# Editing a nanobody against an eL8/eL30/eS12/Gadd45 domain protein

The target is a ribosomal protein eL8/eL30/eS12/Gadd45 domain-containing protein from the Terrabacteria group.

Target sequence: MSIDKKDQILNLLGLATRARKIKTGEEIVISEMRRGNVKLVILSEDAAANVTKTIKNKCATYHVTLLTFATRFELGYAIGKESRVVLGIIDIGFSKKLKTMIHDFHEE

Starting nanobody sequence: EVQLVESGGGLVQPGRSLTLSCAASGFTSSISFMGWYRQAPGKQRELVAAIFNGGIDYADSVKGRFTISRDNAKNSIYLQMNSLRPEDTALYYCAAFSSRSRIMYWGQGTQVTVSS

Folding the sequences together gives this model.
Amino acid sequence: MSIDKKDQILNLLGLATRARKIKTGEEIVISEMRRGNVKLVILSEDAAANVTKTIKNKCATYHVTLLTFATRFELGYAIGKESRVVLGIIDIGFSKKLKTMIHDFHEE
Amino acid sequence: EVQLVESGGGLVQPGRSLTLSCAASGFTSSISFMGWYRQAPGKQRELVAAIFNGGIDYADSVKGRFTISRDNAKNSIYLQMNSLRPEDTALYYCAAFSSRSRIMYWGQGTQVTVSS
């Protein structure tokens, strides 16, 4: 597992947060998906089974790409919180970059 | 660098208890939280219990049965597991998050098997 590549992805999440392009929280992210605003959902690898099932189902329903990445503490810290399980990326530019980087990270 | 060493796993009967221990060494002053994860075969690794500055979190499935505690002088955490059930069978990992390196550190895991 490349620490350098993981750190780059987490830093990009921080930048997207400072640009106000990230929504977080299961209910908020689902609401934003329903409104058509979410371009990518990132789910922590340590999400509880019920949350995972709910988010997978909603992403399928609203045709939103879902990727898993990192722990809730790594995601939370990257966006200035203690812990976060579900992130909704609402900007297409950030979404495209994050998709590529996370796919490349998982191939290594 | 942070190193984590777990101990205390084993085979026990349903309803019995176990205590898991984890000792941290290295740059322990950068650790902002410590906790326990577990992974059963074919399942995702799940958070069981964590201690951080804001308090303690437990997975819903273990509330009331498991207790996490910390000994700061020894840089150690413990997981008291009471009323064990077959579904608690898993490889239990000690984990720590470093605010300095911004990554998780993992122990090797200790097996807990709950069976008749």
């Amino acid at each position: 597992m490349s620490i350098d590549k993981k750190d780059q992805i987490l830093n990009l999440l921080g930048l997207a947060t400072r640009a106000r392009k990230i929504k977080t929280g299961e209910e908020i992210v689902i609401s934003e998906m329903r409104r058509g605003n979410v371009k990518l959902v990132i789910l922590s690898e340590d999400a509880a089974a019920n949350v995972t099932k709910t988010i997978k189902n909603k992403c399928a329903t609203y045709h939103v790409t879902l990727l898993t990445f990192a722990t809730r503490f790594e995601l939370g810290y990257a966006i200035g919180k203690e812990s976060r399980v579900v992130l909704g990326i609402i900007d297409i530019g950030f979404s495209k970059k994050l998709k590529t980087m996370i796919h490349d990270f998982h191939e290594e | 660098e942070v190193q984590l060493v777990e101990s205390g796993g084993g085979l026990v009967q349903p309803g019995r208890s176990l205590t898991l221990s984890c000792a941290a060494s290295g740059f322990t002053s950068s650790i902002s939280f410590m906790g326990w994860y577990r992974q059963a075969p074919g399942k995702q690794r799940e958070l069981v219990a964590a201690i951080f500055n804001g308090g303690i979190d437990y997975a819903d499935s273990v509330k009331g049965r498991f207790t996490i505690s910390r000994d700061n002088a020894k840089n150690s955490i413990y997981l008291q597991m009471n009323s064990l059930r077959p579904e608690d069978t898993a490889l239990y990992y000690c984990a720590a998050f470093s605010s300095r390196s911004r990554i998780m550190y993992w122990g090797q895991g200790t097996q807990v098997t709950v069976s008749s």

All structures and outcomes described here are predictions from a structural model, plausible but not verified by measurement.

## Phe97 to Tyr and Met104 to Arg

Changing Phe97 to Tyr and Met104 to Arg, both in CDR3, is predicted to make the nanobody bind far worse. In the starting design, numbered sequentially along each chain, Phe97 rests against target Phe73, Glu74 and Tyr77. Binder Met104 lies against target Thr71 and Glu74, with a backbone hydrogen bond to the latter.

The mutant has no reliable placement on the target. Both edits add polar groups at closely packed sites, but their effects cannot be separated. The starting design remains the parent sequence, the best design so far and the basis for the next mutant.

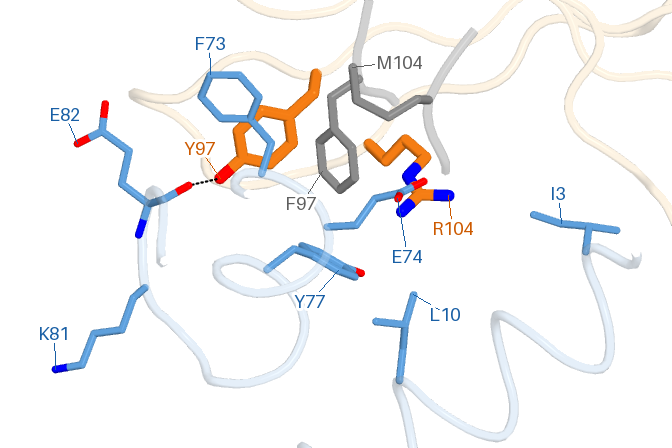
Binder edits Phe97 to Tyr and Met104 to Arg near target Phe73, Glu74 and Tyr77, with old side chains gray, new ones orange and target residues blue. The close-ups each come from a single predicted structure, whose polar contacts are dashed; a bond that most other predictions lack is treated as absent in the text.

## Phe97 to Arg

For the Phe97 to Arg mutant, predicted binding deteriorates sharply. The ring that meets target Phe73, Glu74 and Tyr77 gives way to a flexible, charged chain, and no dependable complex emerges. Although target Glu74 offers an opposite charge, the aromatic residues beside it probably favor a nonpolar partner. The edit is dropped.

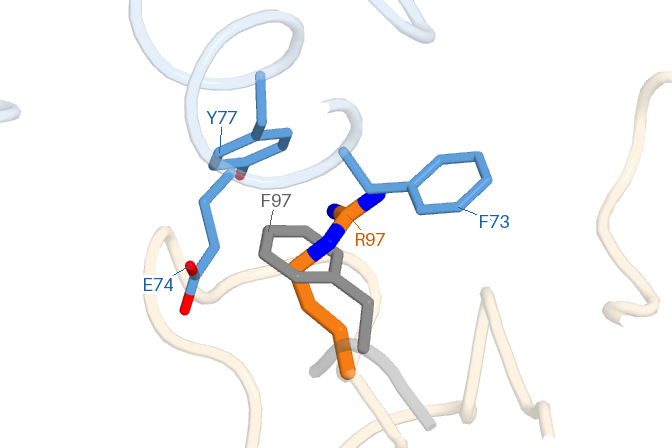
Binder Phe97 to Arg beside target Phe73, Glu74 and Tyr77.

## Phe97 to Trp

With Phe97 to Trp, expected affinity is compromised. The loss is smaller than with arginine, perhaps because tryptophan still offers an aromatic face to target Phe73 and Tyr77. Its larger ring may fit poorly, though the mutant's position is too uncertain to show this. The parent sequence keeps Phe97.

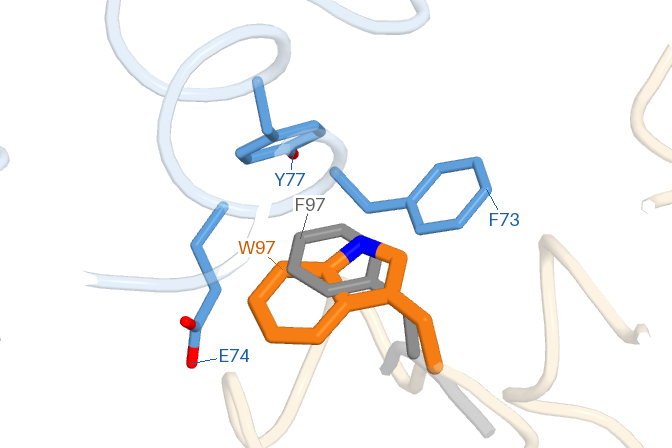
Binder Phe97 to Trp with target Phe73, Glu74 and Tyr77.

## Arg102 to Gln

Arg102 to Gln, in CDR3, sends modelled binding far below that of the parent sequence. The arginine hydrogen-bonds to target Asn11 and lies against target Tyr77, whereas the mutant cannot be placed with confidence. Glutamine can also form hydrogen bonds, so the loss suggests a need for arginine's reach, charge or broad, flat tip. Arg102 stays.

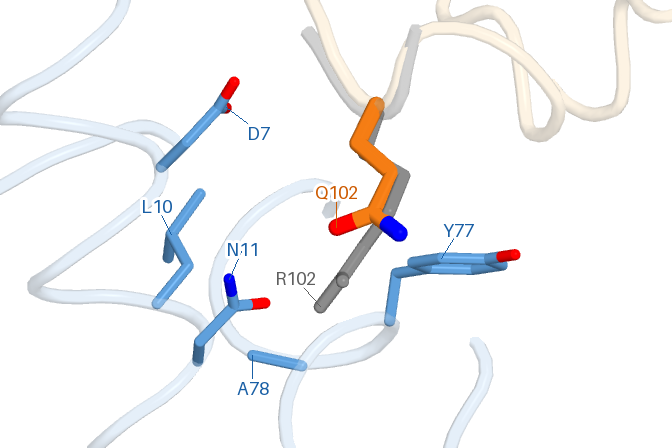
Binder Arg102 to Gln near target Asp7, Asn11 and Tyr77.

## Ala50 to Phe and Arg102 to Trp

Together, Ala50 to Phe and Arg102 to Trp are predicted to make the nanobody bind much worse. Ala50, in CDR2, only grazes target Phe73, and a large ring could crowd that spot. Tryptophan, meanwhile, may be unable to reproduce the arginine's bond to target Asn11. With no trustworthy structure and two simultaneous changes, neither explanation is established. Both edits are discarded.

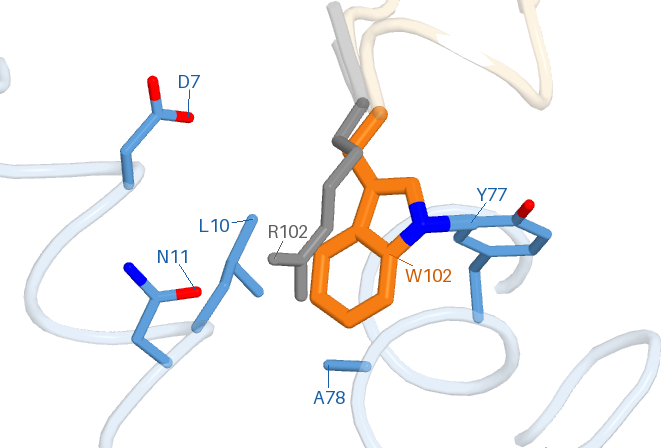
Binder Arg102 to Trp near target Asp7, Asn11 and Tyr77.

## Ile103 to Asn

For the Ile103 to Asn mutant, computed binding persists essentially unchanged. This CDR3 isoleucine leans on target Ile3, while asparagine only brushes target Ile3 and Glu74. Giving up the hydrophobic contact has little apparent cost, which suggests that it is peripheral. The parent sequence is retained.

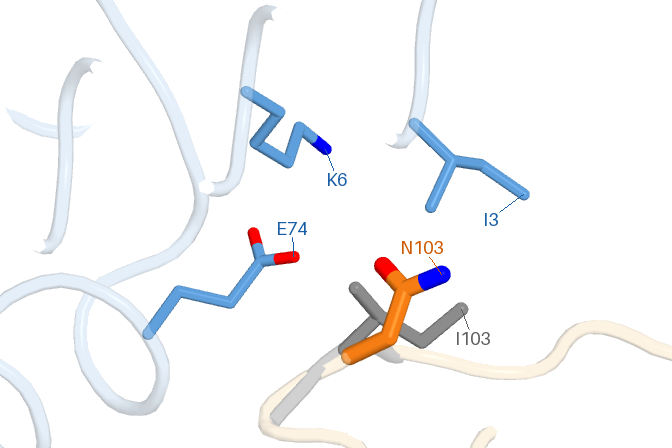
Binder Ile103 to Asn with target Ile3, Lys6 and Glu74.

## Phe52 to Ser

With Phe52 to Ser, in CDR2, predicted affinity is improved. The phenylalanine presses against Glu82 in a target loop, and the serine forms a hydrogen bond to the same residue. A small hydroxyl-bearing side chain probably suits this polar site better than a bulky hydrophobic ring. This mutant becomes the parent sequence.

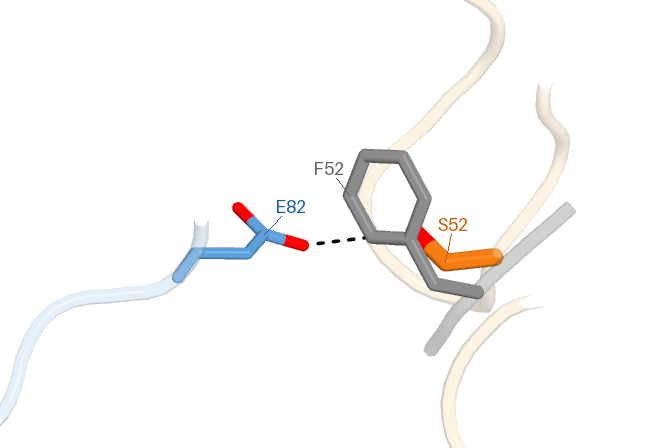
Binder Phe52 to Ser beside target Glu82.

## Arg102 to Lys

Arg102 to Lys lowers expected binding relative to the parent sequence. In the Ser52 background, the arginine forms a salt bridge with target Asp7 and rests on target Tyr77. Lysine keeps the tyrosine contact but loses the salt bridge. Positive charge alone therefore seems insufficient, and arginine's longer, forked end may be needed to reach a polar partner. The edit is not kept.

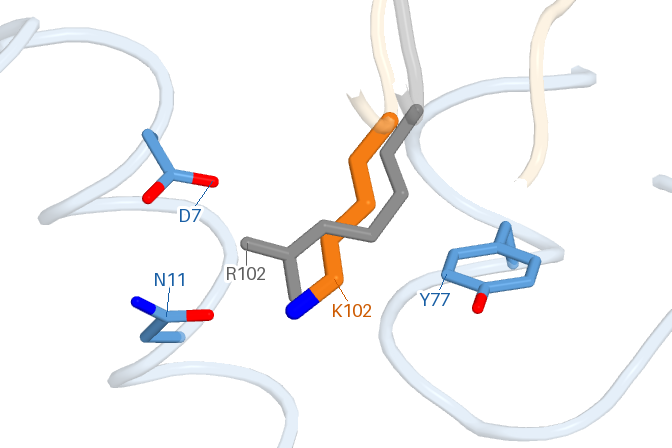
Binder Arg102 to Lys with target Asp7, Asn11 and Tyr77.

## Phe97 to Asn

Changing Phe97 to Asn is predicted to make the nanobody bind far worse, and it leaves the complex poorly defined. Small, polar asparagine is unlikely to cover target Phe73, Glu74 and Tyr77 as the phenyl ring does. Alongside the earlier replacements, this suggests that both size and nonpolar character matter here. Phe97 is retained.

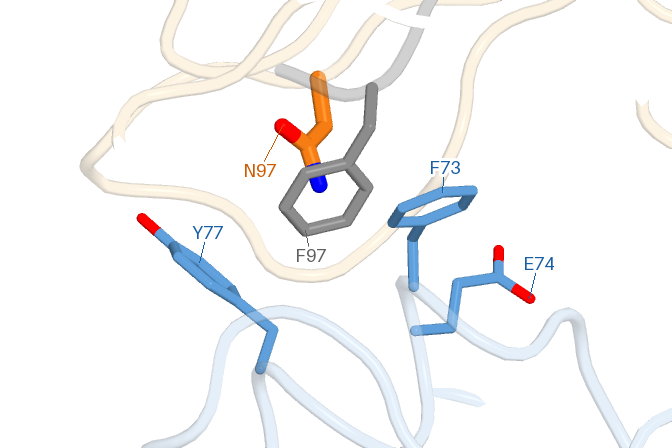
Binder Phe97 to Asn near target Phe73, Glu74 and Tyr77.

## Phe33 to Ala

For the Phe33 to Ala mutant, modelled binding improves. The CDR1 phenylalanine touches target Phe73 and Glu82, whereas alanine touches only Phe73. Binder Leu47, in the framework, also loses its contact with target Phe73.

These lost contacts do not explain the gain. One possibility is that removing the ring relieves crowding near the bond between binder Ser52 and target Glu82. Ala33 joins Ser52 in the parent sequence.

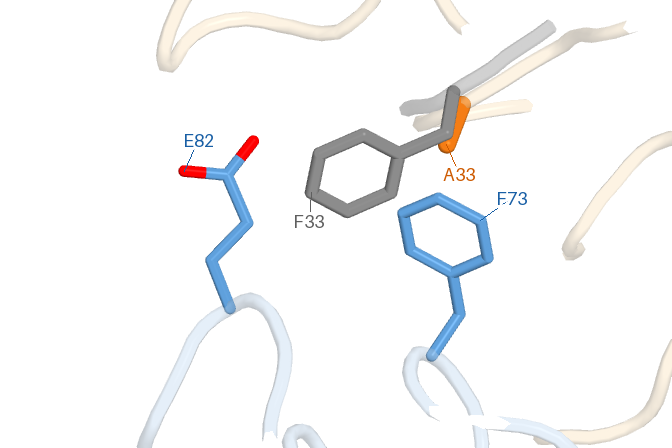
Binder Phe33 to Ala with target Phe73 and Glu82.

## Ser52 to Thr and Ile103 to Ser

With Ser52 to Thr and Ile103 to Ser, computed affinity is improved. Threonine preserves the hydrogen bond to target Glu82 and, with its extra methyl group, also meets target Phe73. At binder position 103, the old and new residues both merely skim target Glu74. Elsewhere, binder Asp57 gains a salt bridge with target Arg72, while binder Met104 loses its backbone hydrogen bond to target Glu74.

Threonine's combination of polar and nonpolar contacts is a plausible contributor, but neither edit is tested alone. Both pass into the parent sequence.

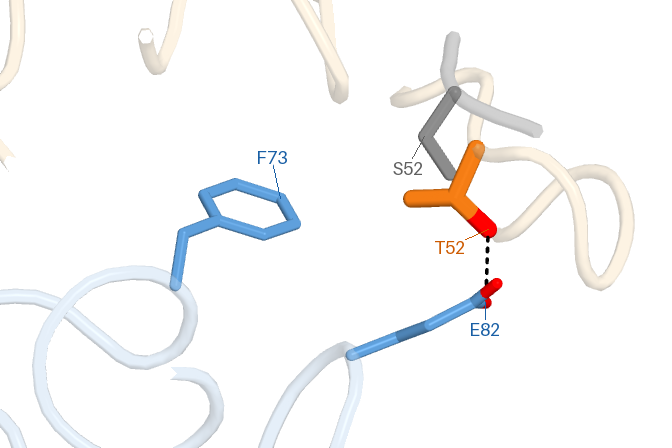
Binder Ser52 to Thr beside target Phe73 and Glu82.

## Asn53 to Tyr

Asn53 to Tyr leaves predicted binding about level with the parent sequence. Either residue at this CDR2 position makes only glancing contact with target Glu82, so the added ring apparently finds no useful surface to cover. Asn53 stays.

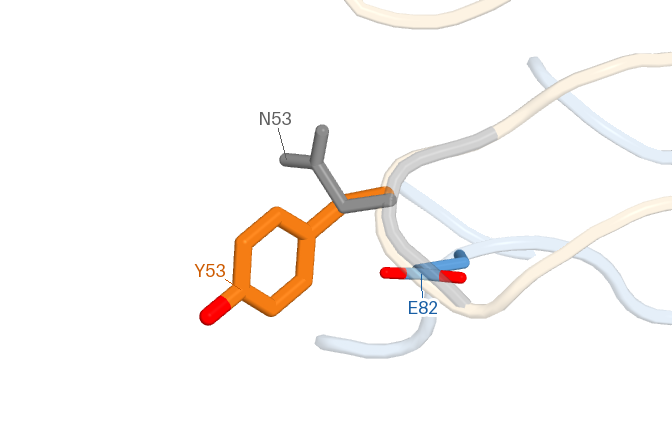
Binder Asn53 to Tyr near target Glu82.

## Phe97 to Leu and Ser103 to Leu

Combining Phe97 to Leu with Ser103 to Leu is expected to make the nanobody bind worse. Leu97 still meets target Phe73, Glu74 and Tyr77, and Leu103 exchanges a marginal contact with target Glu74 for packing against target Lys6.

Other contacts shift as well. Binder Leu47 regains target Phe73, binder Arg102 forms a salt bridge with target Asp7, and binder Met104 recovers its backbone bond to target Glu74. However, binder Ala33 leaves target Phe73, and the salt bridge from binder Asp57 to target Arg72 breaks. Leucine may match the aromatic site less well than a flat ring, but these mixed changes identify no single cause. Neither edit is kept.

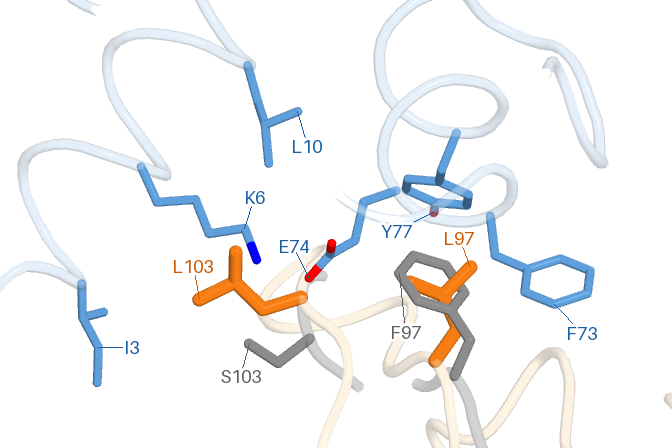
Binder Phe97 to Leu and Ser103 to Leu with target Lys6, Phe73, Glu74 and Tyr77.

## Ser99 to Gly

For the Ser99 to Gly mutant, modelled binding remains about the same. This CDR3 serine both touches target Tyr77 and makes a backbone hydrogen bond to it. Glycine loses the packing but keeps the bond, suggesting that the side chain contributes little. The parent sequence keeps Ser99.

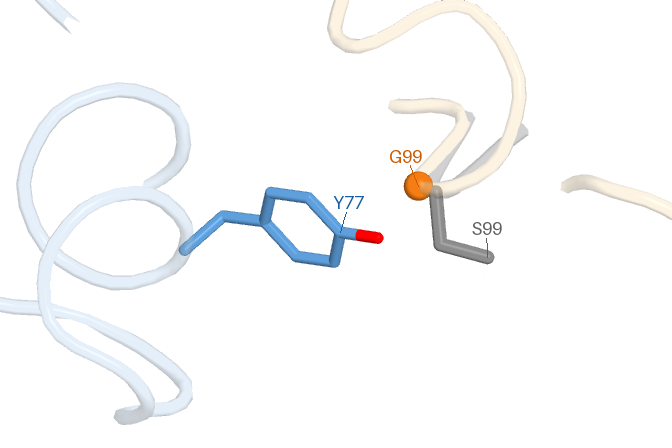
Binder Ser99 to Gly beside target Tyr77.

## Met104 to His

With Met104 to His, predicted affinity is severely compromised. Both side chains lie against target Thr71, Phe73 and Glu74, so the contacts alone do not account for the loss. Flexible, nonpolar methionine may mold to this surface in a way that a rigid, polar ring cannot. The edit is dropped.

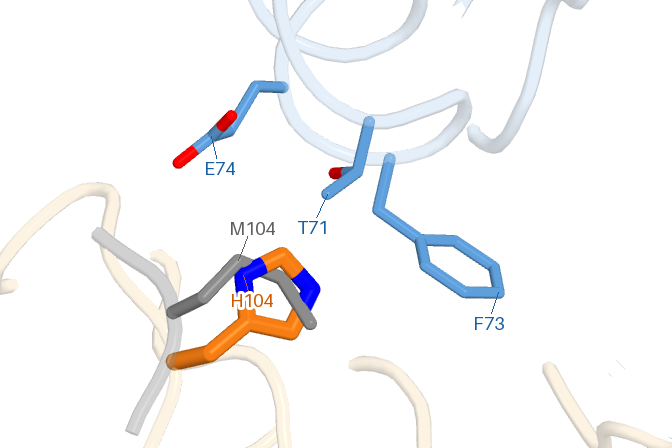
Binder Met104 to His with target Thr71, Phe73 and Glu74.

## Arg102 to Phe and Met104 to Leu

Arg102 to Phe with Met104 to Leu puts computed binding far below that of the parent sequence, and the nanobody docks differently. Binder residue 102 leaves target Asn11 and Tyr77 for Gly93, Phe94 and Lys97. Binder residue 104 leaves target Thr71, Phe73 and Glu74 for Asn11.

Phenylalanine lacks arginine's hydrogen-bonding groups, and branched leucine differs in shape from methionine, so either could unsettle the original arrangement. Both edits are discarded.

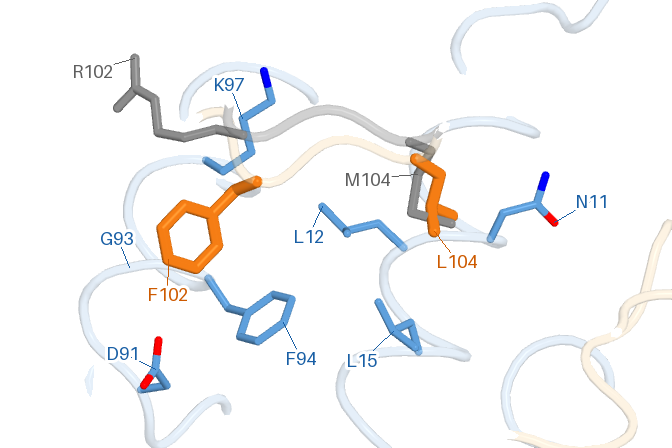
Binder Arg102 to Phe and Met104 to Leu near target Asn11, Gly93, Phe94 and Lys97, with the old binder superimposed on the new pose.

## Met104 to Trp

Changing Met104 to Trp is predicted to make the nanobody bind much worse. No convincing bound arrangement replaces methionine's fit against target Thr71, Phe73 and Glu74. As with histidine, a rigid ring may be the wrong shape for this surface, even when it offers more hydrophobic area. Met104 stays.

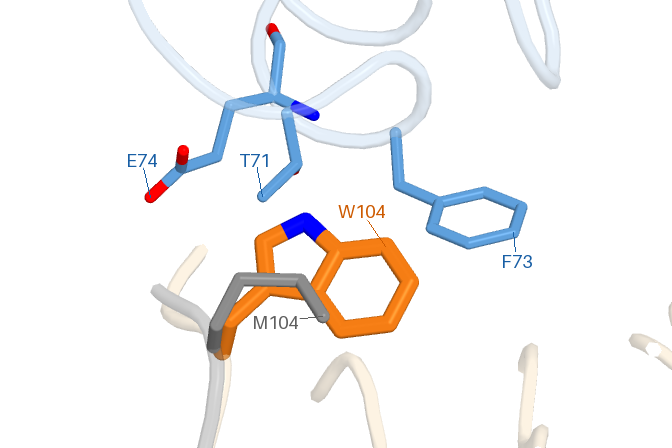
Binder Met104 to Trp near target Thr71, Phe73 and Glu74, with the mutant superimposed on the parent's pose.

## Phe33 to Ala, Phe52 to Thr and Ile103 to Ser

The best design overall carries Phe33 to Ala, Phe52 to Thr (by way of serine) and Ile103 to Ser. It is predicted to bind far better than the starting nanobody, and its interface is modelled with confidence.

Final sequence: EVQLVESGGGLVQPGRSLTLSCAASGFTSSISAMGWYRQAPGKQRELVAAITNGGIDYADSVKGRFTISRDNAKNSIYLQMNSLRPEDTALYYCAAFSSRSRSMYWGQGTQVTVSS

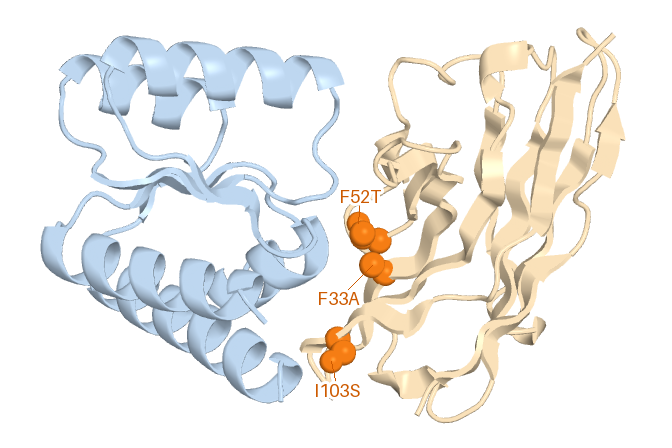
The whole final complex, with the target pale blue, the binder pale orange and the side chains that differ from the start as orange spheres.

## What the target wants from a binder

The predictions favor a close fit of CDR3 around the target's helical residues Phe73, Glu74 and Tyr77. Three binder side chains appear central: a phenyl ring at 97, an arginine at 102 that lies on target Tyr77 while reaching target Asn11 or Asp7, and a flexible methionine at 104 that extends to target Thr71.

Beside this core, they favor small residues: alanine at binder position 33 and a hydroxyl-bearing side chain at 52, where threonine contacts both target Glu82 and Phe73. The final model also pairs binder Tyr37 with target Asp46, binder Leu47 and Asp57 with target Arg72, binder Ala50 with target Phe73, and binder Gly54 with target Glu82, although none of these is probed alone. Binder positions 53, 99 and 103 tolerate the single edits tried.

The predictions argue against phenylalanine at binder positions 33 and 52, polar or larger side chains at 97, rings at 104, and even the conservative exchange of arginine for lysine at 102.